# Design review: a minibinder against the DUF6268 domain-containing protein of Marinifilum breve

The surface this binder covers on the DUF6268 domain-containing protein of Marinifilum breve is made mostly of β-strands. It offers backbone groups for hydrogen bonding, along with aromatic and aliphatic side chains interspersed with charged ones. The 67-residue minibinder meets it with four strands of its own.

Target sequence: MFSFMWKYKEKWSFNLGFPRFQIKYKVGKNTEIGTNLTMVGDNYTLSKTLYNEEKKMDNVRIMNMGGGLQLNQKLYKMINLKLSSGFTFNRRFDFLDDKDRIMKFDLDNDWFMKLGVSIGL

Starting binder sequence: QIPWFYIEVSSGVLLIDGEEYELIIFQFEFLDKDGNKKSVLVLFMRKKGDPKFYYLEFVKEEKLNSN

In silico complex, binder last:
Amino acid sequence: MFSFMWKYKEKWSFNLGFPRFQIKYKVGKNTEIGTNLTMVGDNYTLSKTLYNEEKKMDNVRIMNMGGGLQLNQKLYKMINLKLSSGFTFNRRFDFLDDKDRIMKFDLDNDWFMKLGVSIGL
Amino acid sequence: QIPWFYIEVSSGVLLIDGEEYELIIFQFEFLDKDGNKKSVLVLFMRKKGDPKFYYLEFVKEEKLNSN
């Protein structure tokens, strides 16, 4: 894991690293656009299911890479929106049951969309 | 911590025992001002051509090192 970060002419921001590569540009005072490439790995525990098969499933591990465009928009001093869209690739779901058996599935490349909101209180 | 909420939606196809399953994947994240983070992964899965959907919900909770 490494990262090299620098800004150029106060409008450009670069994060040239791993697991995140990011380039951002300030279009205006409250608006920033960018692109990124990120490796993601995460682990989740089963909490609820409908139409469950009789096989028990405890956890899922997701692993993927994703790249796309992002927009960061400040609406007021307290409200920030983040929108992004792009493609995910090198995608894998590892499902674990209660007997520590792992079922591994690769997913085809596909799109994603992301919406984020933060509010400073 | 500044509280925030994210929704990510994506799609995919899984092969399970030679059968294609279509997925709609939702990922929700919520962080409160005290650093408590909850992440929810929701999978809607359907065998291609089958009207029946399977729903799976997975969770992750963590505390961030900021208070």

Binder strand 1 pairs with the target's C-terminal strand around Met113 to Val117, and binder strand 4 pairs with the target around Thr45 to Leu50. Strands 2 and 3 contribute side chains that meet target Tyr44, Phe93 and Phe95.

Every structure and binding outcome here is computed, with no experimental measurement behind it. Each round applies one or two swaps to the working design, the best binder so far, and is judged against it.

## The two paired strands

Round 1 makes the swaps Trp4→Leu and Val59→Asn, following which the complex is predicted to be about equally stable. In strand 1, Trp4 rests on target Ser118, whereas Leu4 lies against target Val117 and Ile119 and forms a backbone hydrogen bond with Val117. Binder Pro3 loses its backbone bond to target Ile119. In strand 4, Asn59 keeps the pairing with target Thr45 and replaces valine's packing on target Ser47 with a hydrogen bond. The gains and losses may offset each other, and neither swap is kept.

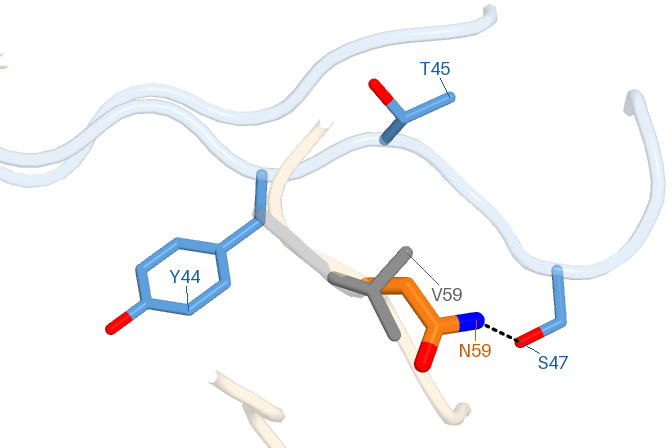
Val59→Asn, with the old side chain in gray, the new one in orange, and target Tyr44, Thr45 and Ser47 in blue. Only one of the repeated predictions is pictured each time, with dashes for its possible hydrogen bonds; the discussion ignores those that don't recur across predictions.

In round 2, the predicted grip of the Ser11→Pro variant on the target tightens. Serine at this strand 1 position hydrogen-bonds to target Asp110. Proline gives up that bond and sets its ring against target Asp110 and Trp111, while preserving the backbone bond to target Arg91. Proline also restricts backbone rotation, so it may help by holding this stretch in a shape that fits the target. Pro11 enters the working design.

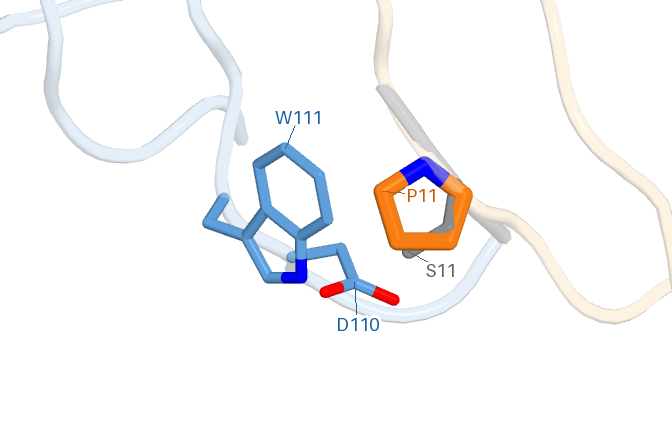
Ser11→Pro beside target Asp110 and Trp111.

## The binder's N-terminus and the length of strand 1

Round 3 pairs Gln1→Asp with Ile16→His, and once they are introduced, the modelled interaction persists essentially unaltered. In the N-terminal loop, Gln1 contacts target Ser118, Gly120 and Leu121. Asp1 retains the hydrogen bond to Ser118 and trades the rest for a salt bridge with target Lys82. In strand 1, His16 rests on target Phe105 as isoleucine does, and binder Val13 gains a backbone bond to target Asp108, though binder Leu14 leaves target Leu107. Neither swap is carried forward.

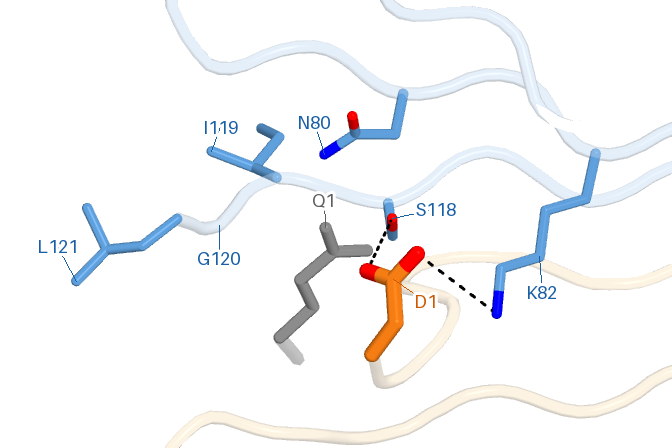
Gln1→Asp near target Lys82, Ser118, Gly120 and Leu121.

Following Gln1→Glu and Ile2→Lys in round 4, the computed complex is about as stable as before. Glu1 gives up glutamine's contacts and only grazes target Asn80 and Lys82, while position 2 merely brushes target Ser118 with either side chain. The contacts of Gln1 appear to be worth little, and the working design stands.

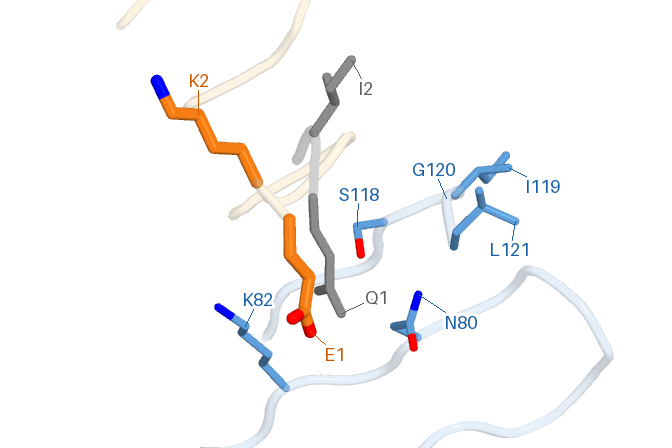
Gln1→Glu and Ile2→Lys with target Asn80, Lys82 and Ser118 through Leu121.

In round 5, the variant carrying Pro11→Asn and Leu43→Ile is predicted to grip the target far more loosely. Before the swaps, Pro11 lies against target Asp110 and Trp111, and Leu43 in strand 3 meets target Phe93 and Phe95. The variant cannot be placed reliably on the target, so there are no new contacts to explain the loss or divide it between the swaps. Both are dropped.

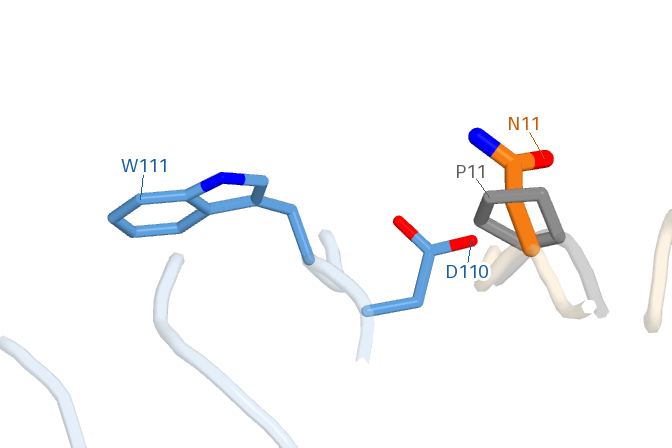
Pro11→Asn shown with target Asp110 and Trp111.

Once Gln1→Asp is introduced alone in round 6, the predicted interaction stays much the same. Aspartate keeps the hydrogen bond to target Ser118 and packs against it, but lets go of target Gly120 and Leu121. The salt bridge of round 3 does not appear, which suggests a terminus with several similar resting places. The working design keeps Gln1.

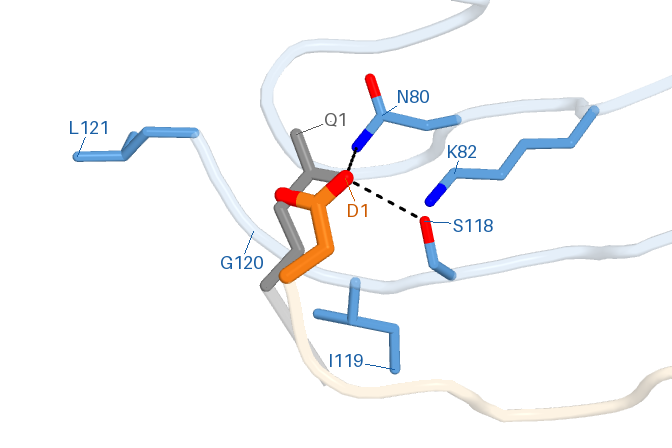
Gln1→Asp alongside target Asn80, Lys82 and Ser118 through Leu121.

Following Gln1→Asp and Pro11→Gly in round 7, the modelled complex is less stable. Asp1 bridges to target Lys82 again. Gly11 makes backbone bonds to target Arg91 and Asp110 but has no ring to pack, and target Trp111 also loses its contact with binder Val9 and its backbone's hydrogen bond with binder Ser10. Since Asp1 alone is neutral, the flexible glycine is the likelier cause. The pair is set aside.

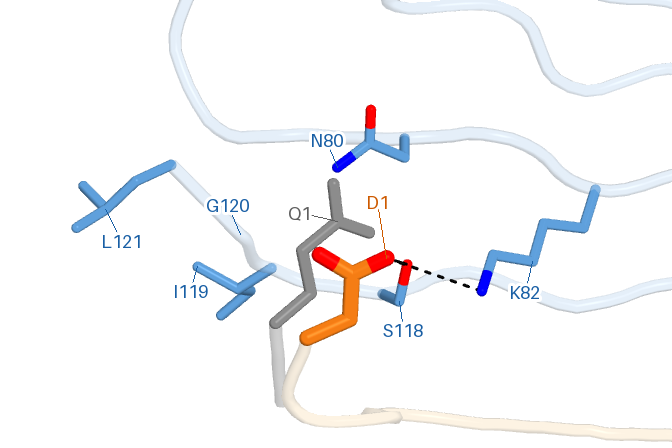
Gln1→Asp with target Lys82, Ser118 and neighboring residues.

## Strand 4 beside target Ser47 and Lys48

In round 8, the expected grip of the Glu57→Lys variant neither tightens nor loosens appreciably. Glu57 pairs its backbone with target Ser47 and Lys48 and leans on Lys48. Lys57 pairs and packs only with Ser47, and binder Tyr55 loses its backbone bond to target Leu50. Tolerance of a charge reversal suggests that attraction to Lys48 matters little. Glu57 stays.

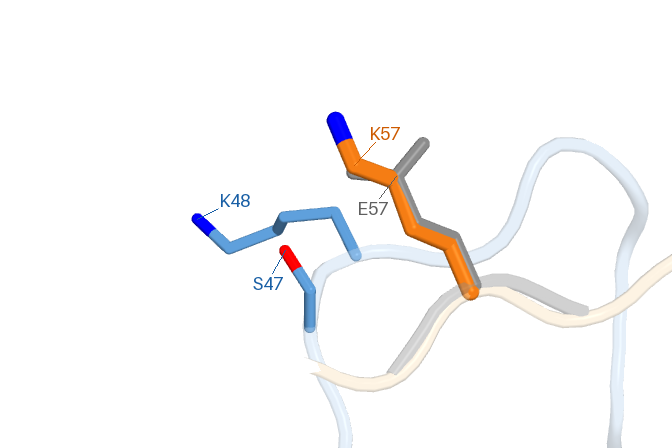
Glu57→Lys beside target Ser47 and Lys48.

## Strand 1 and the target's aromatic side chains

Once Pro11→Lys and Leu14→Phe are introduced in round 9, the predicted interaction weakens sharply. Phe14 meets the same target residues as leucine, Phe105 and Leu107. Lys11 retains target Arg91 and Asp110 but loses Trp111, as do binder Val9 and Ser10. The resemblance to round 7 points toward position 11, although the bulkier Phe14 may share the blame. Neither swap is kept.

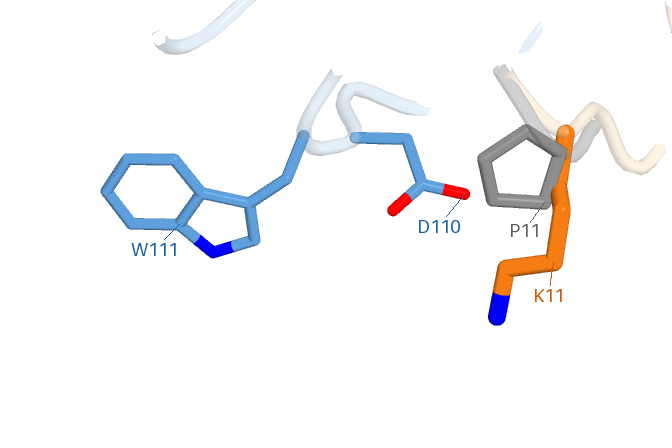
Pro11→Lys next to target Asp110 and Trp111.

Following Ile2→Lys and Ile16→His in round 10, the complex is predicted to be more stable. Where Ile2 hardly reaches target Ser118, Lys2 lies against target Gly120. His16 preserves the packing on target Phe105, and binder Val13 again gains a backbone bond to target Asp108. That bond may help, but it also appears in round 3 without a net gain. Each swap has been part of a neutral pair with an acidic residue at position 1, so neither earns the credit alone. Both join Pro11 in the working design.

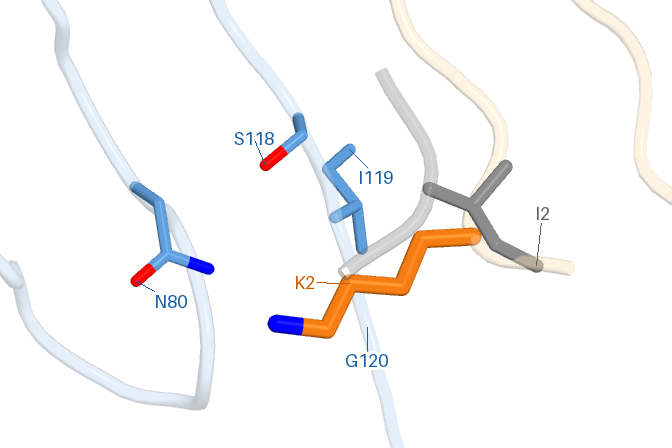
Ile2→Lys near target Asn80, Ser118, Ile119 and Gly120.

In round 11, the variant with Pro11→Arg and Leu43→Ile has a much looser computed grip. Arg11 behaves like lysine, keeping target Arg91 and Asp110 while binder positions 9 to 11 lose contact with target Trp111. Ile43, which branches closer to the backbone than leucine, reaches target Phe93 but no longer Phe95. Either change could contribute, and both are discarded.

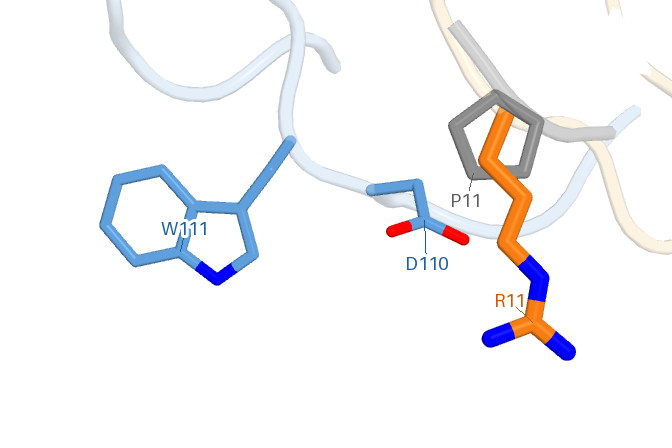
Pro11→Arg with target Asp110 and Trp111.

Once Pro11→Gly is introduced by itself in round 12, the modelled interaction weakens greatly. The backbone bond to target Arg91 survives, but the packing on target Asp110 and Trp111 disappears, along with the bond from binder Ser10 to the Trp111 backbone. A new bond between binder Gly12 and Asp110 does not compensate. This round isolates the value of proline, which plausibly supplies both contact surface and rigidity. Pro11 remains.

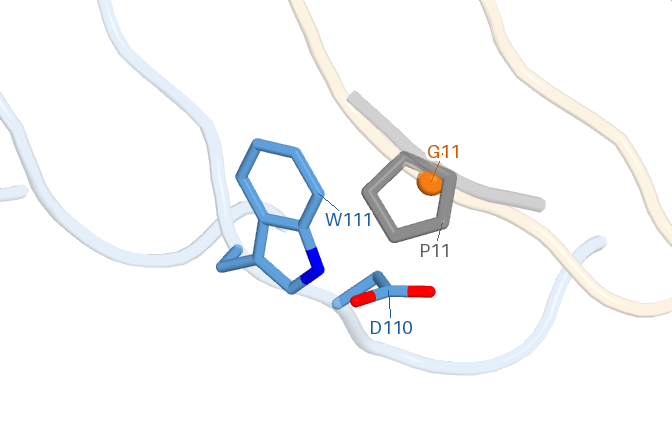
Pro11→Gly beside target Asp110 and Trp111.

## Strand 4 and the patch around target Tyr44 and Leu46

Following Phe58→Tyr and Lys60→Leu in round 13, the predicted complex is far less stable. Phe58 sits in a largely hydrophobic patch that includes target Tyr44, Leu46, Val60 and Phe95. Tyr58 keeps Leu46 and Phe95 but leaves Tyr44 and Val60 for target Leu50. Leu60 settles against target Tyr44, Thr45 and Leu46 and cannot make lysine's salt bridge with target Asp42. The lost charge pair, a poorly accommodated hydroxyl, or both could be responsible. The working design is unchanged.

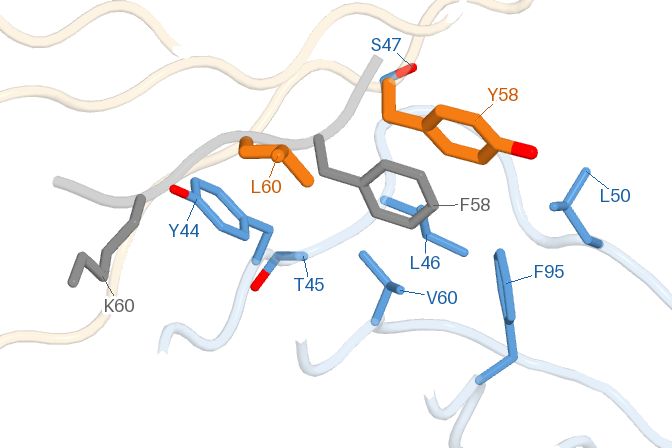
Phe58→Tyr and Lys60→Leu among target Tyr44, Thr45, Leu46, Leu50, Val60 and Phe95.

In round 14, the variant with Phe5→Tyr and Phe58→Met is expected to grip more tightly. Tyr5 keeps the strand 1 backbone bond to target Val117, and its neighbors gain contacts: binder Pro3 with target Ser118, binder Trp4 with target Asn80, and binder Tyr6 with target Lys82. Met58 holds target Tyr44, Leu46 and Val60 but gives up phenylalanine's other contacts, including target Phe95. Flexible methionine may fit more easily, or strand 1 may be better seated; the contacts do not decide between these. Both swaps are carried forward.

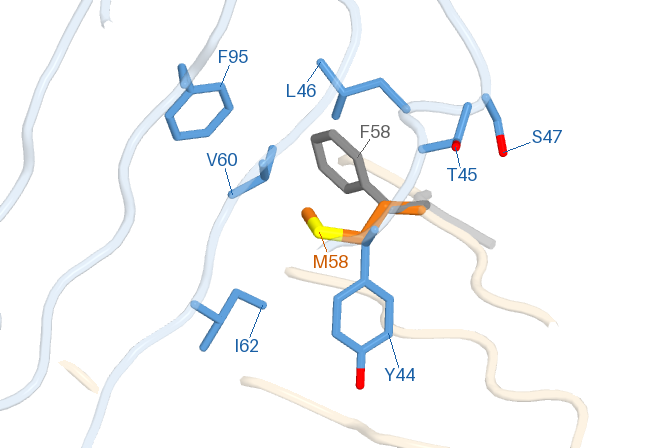
Phe58→Met among target Tyr44, Leu46, Val60, Ile62 and Phe95.

## Target Asp108 to Lys114 and the Tyr44 patch

Once Val13→Lys is introduced in round 15, the computed interaction persists with little change. Lysine reproduces valine's backbone bond and packing with target Asp108, and forms no salt bridge despite the opposite charges. This strand 1 position seems to work mainly through its backbone. Val13 stays.

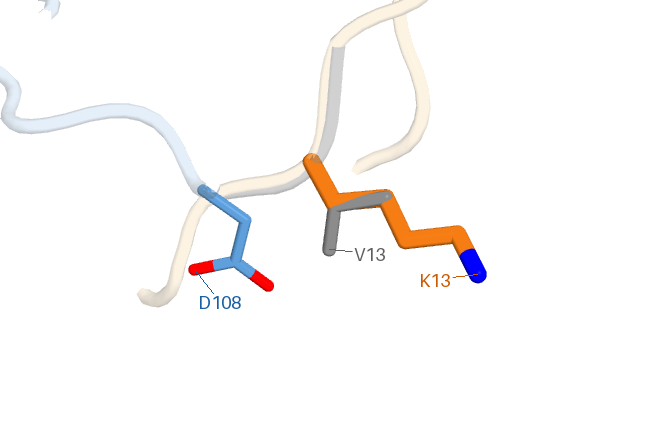
Val13→Lys beside target Asp108.

Following Glu8→Trp and Val13→Thr in round 16, the modelled complex is about equally stable. In strand 1, Trp8 keeps glutamate's contact with target Lys114 and extends onto target Phe112. Thr13 retains the backbone pairing with target Asp108 and exchanges packing for a hydrogen bond. Losses elsewhere, including binder Val9 against target Trp111, may cancel any benefit. Neither swap is adopted.

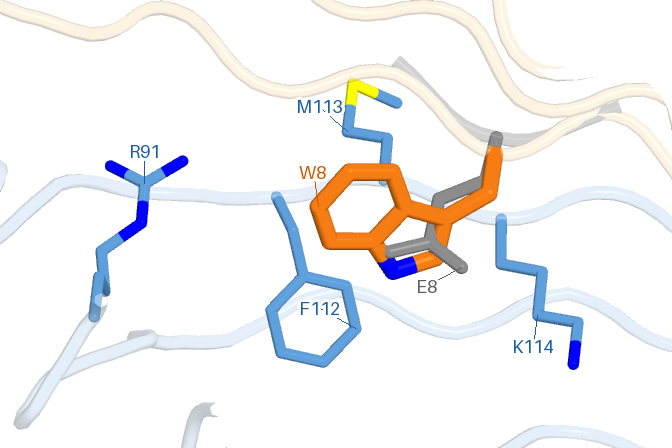
Glu8→Trp with target Arg91, Phe112, Met113 and Lys114.

In round 17, the variant with Pro11→Gln and Met58→Phe loosens its predicted grip dramatically. Phe58 regains target Thr45 and Phe95, and Gln11 keeps proline's partners, Trp111 included, while adding a hydrogen bond to target Asp110. However, binder Ser10 loses its bonds to target Arg91 and the Trp111 backbone, and binder Tyr6 loses its bond to target Lys82. Touching Trp111 may therefore be insufficient without proline's backbone constraint, although the return of Phe58 could also cost something. Both swaps are dropped.

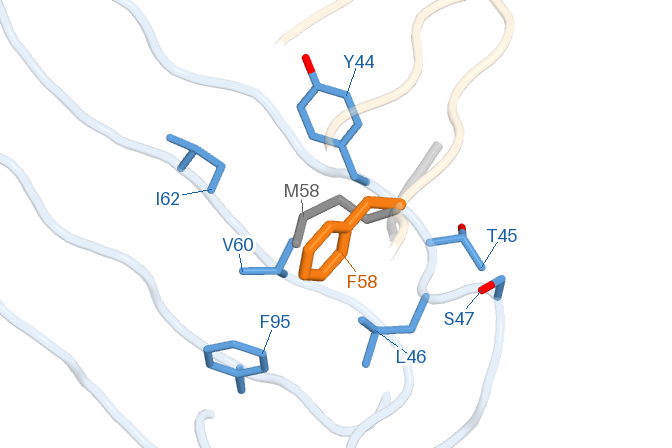
Met58→Phe among target Tyr44, Thr45, Leu46, Val60 and Phe95.

## The whole interface

The best design overall is the one from round 14. It carries Ile2→Lys, Phe5→Tyr, Ser11→Pro, Ile16→His and Phe58→Met, and is predicted to bind far better than the starting binder, with a confidently modelled interface.

Final binder sequence: QKPWYYIEVSPGVLLHDGEEYELIIFQFEFLDKDGNKKSVLVLFMRKKGDPKFYYLEMVKEEKLNSN

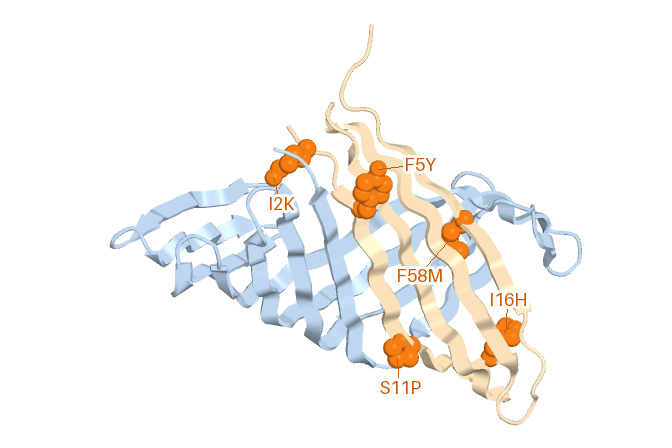
The whole final complex, with the target in pale blue, the binder in pale orange, and the side chains that differ from the start as orange spheres.

The predictions favor a binder that pairs its backbone along two stretches of this target. Binder positions 5, 7, 9 and 13 pair with target Val117, Leu115, Met113 and Asp108, and positions 57 and 59 with target Ser47 and Thr45. Hydrophobic binder residues Leu14, Ile25, Leu41 and Leu43 cover the rings of target Phe105, Phe93 and Tyr44.

The clearest side-chain preference is for proline at binder position 11, against target Asp110 and Trp111, with binder Ser10 bonded to the Trp111 backbone. The favored design also places a flexible hydrophobic methionine at position 58 and a positively charged lysine at position 60, next to target Asp42. Met58 is supported only together with Tyr5, and Lys2 only together with His16, so each pair is best kept intact.

Binder positions 1, 4, 8, 13, 57 and 59 tolerate the swaps tried, but new contacts there bring no net predicted gain. Above all, the predictions argue against replacing Pro11. They also counsel caution with Phe14, Ile43, and Tyr58 combined with Leu60, although none of these is tested on its own.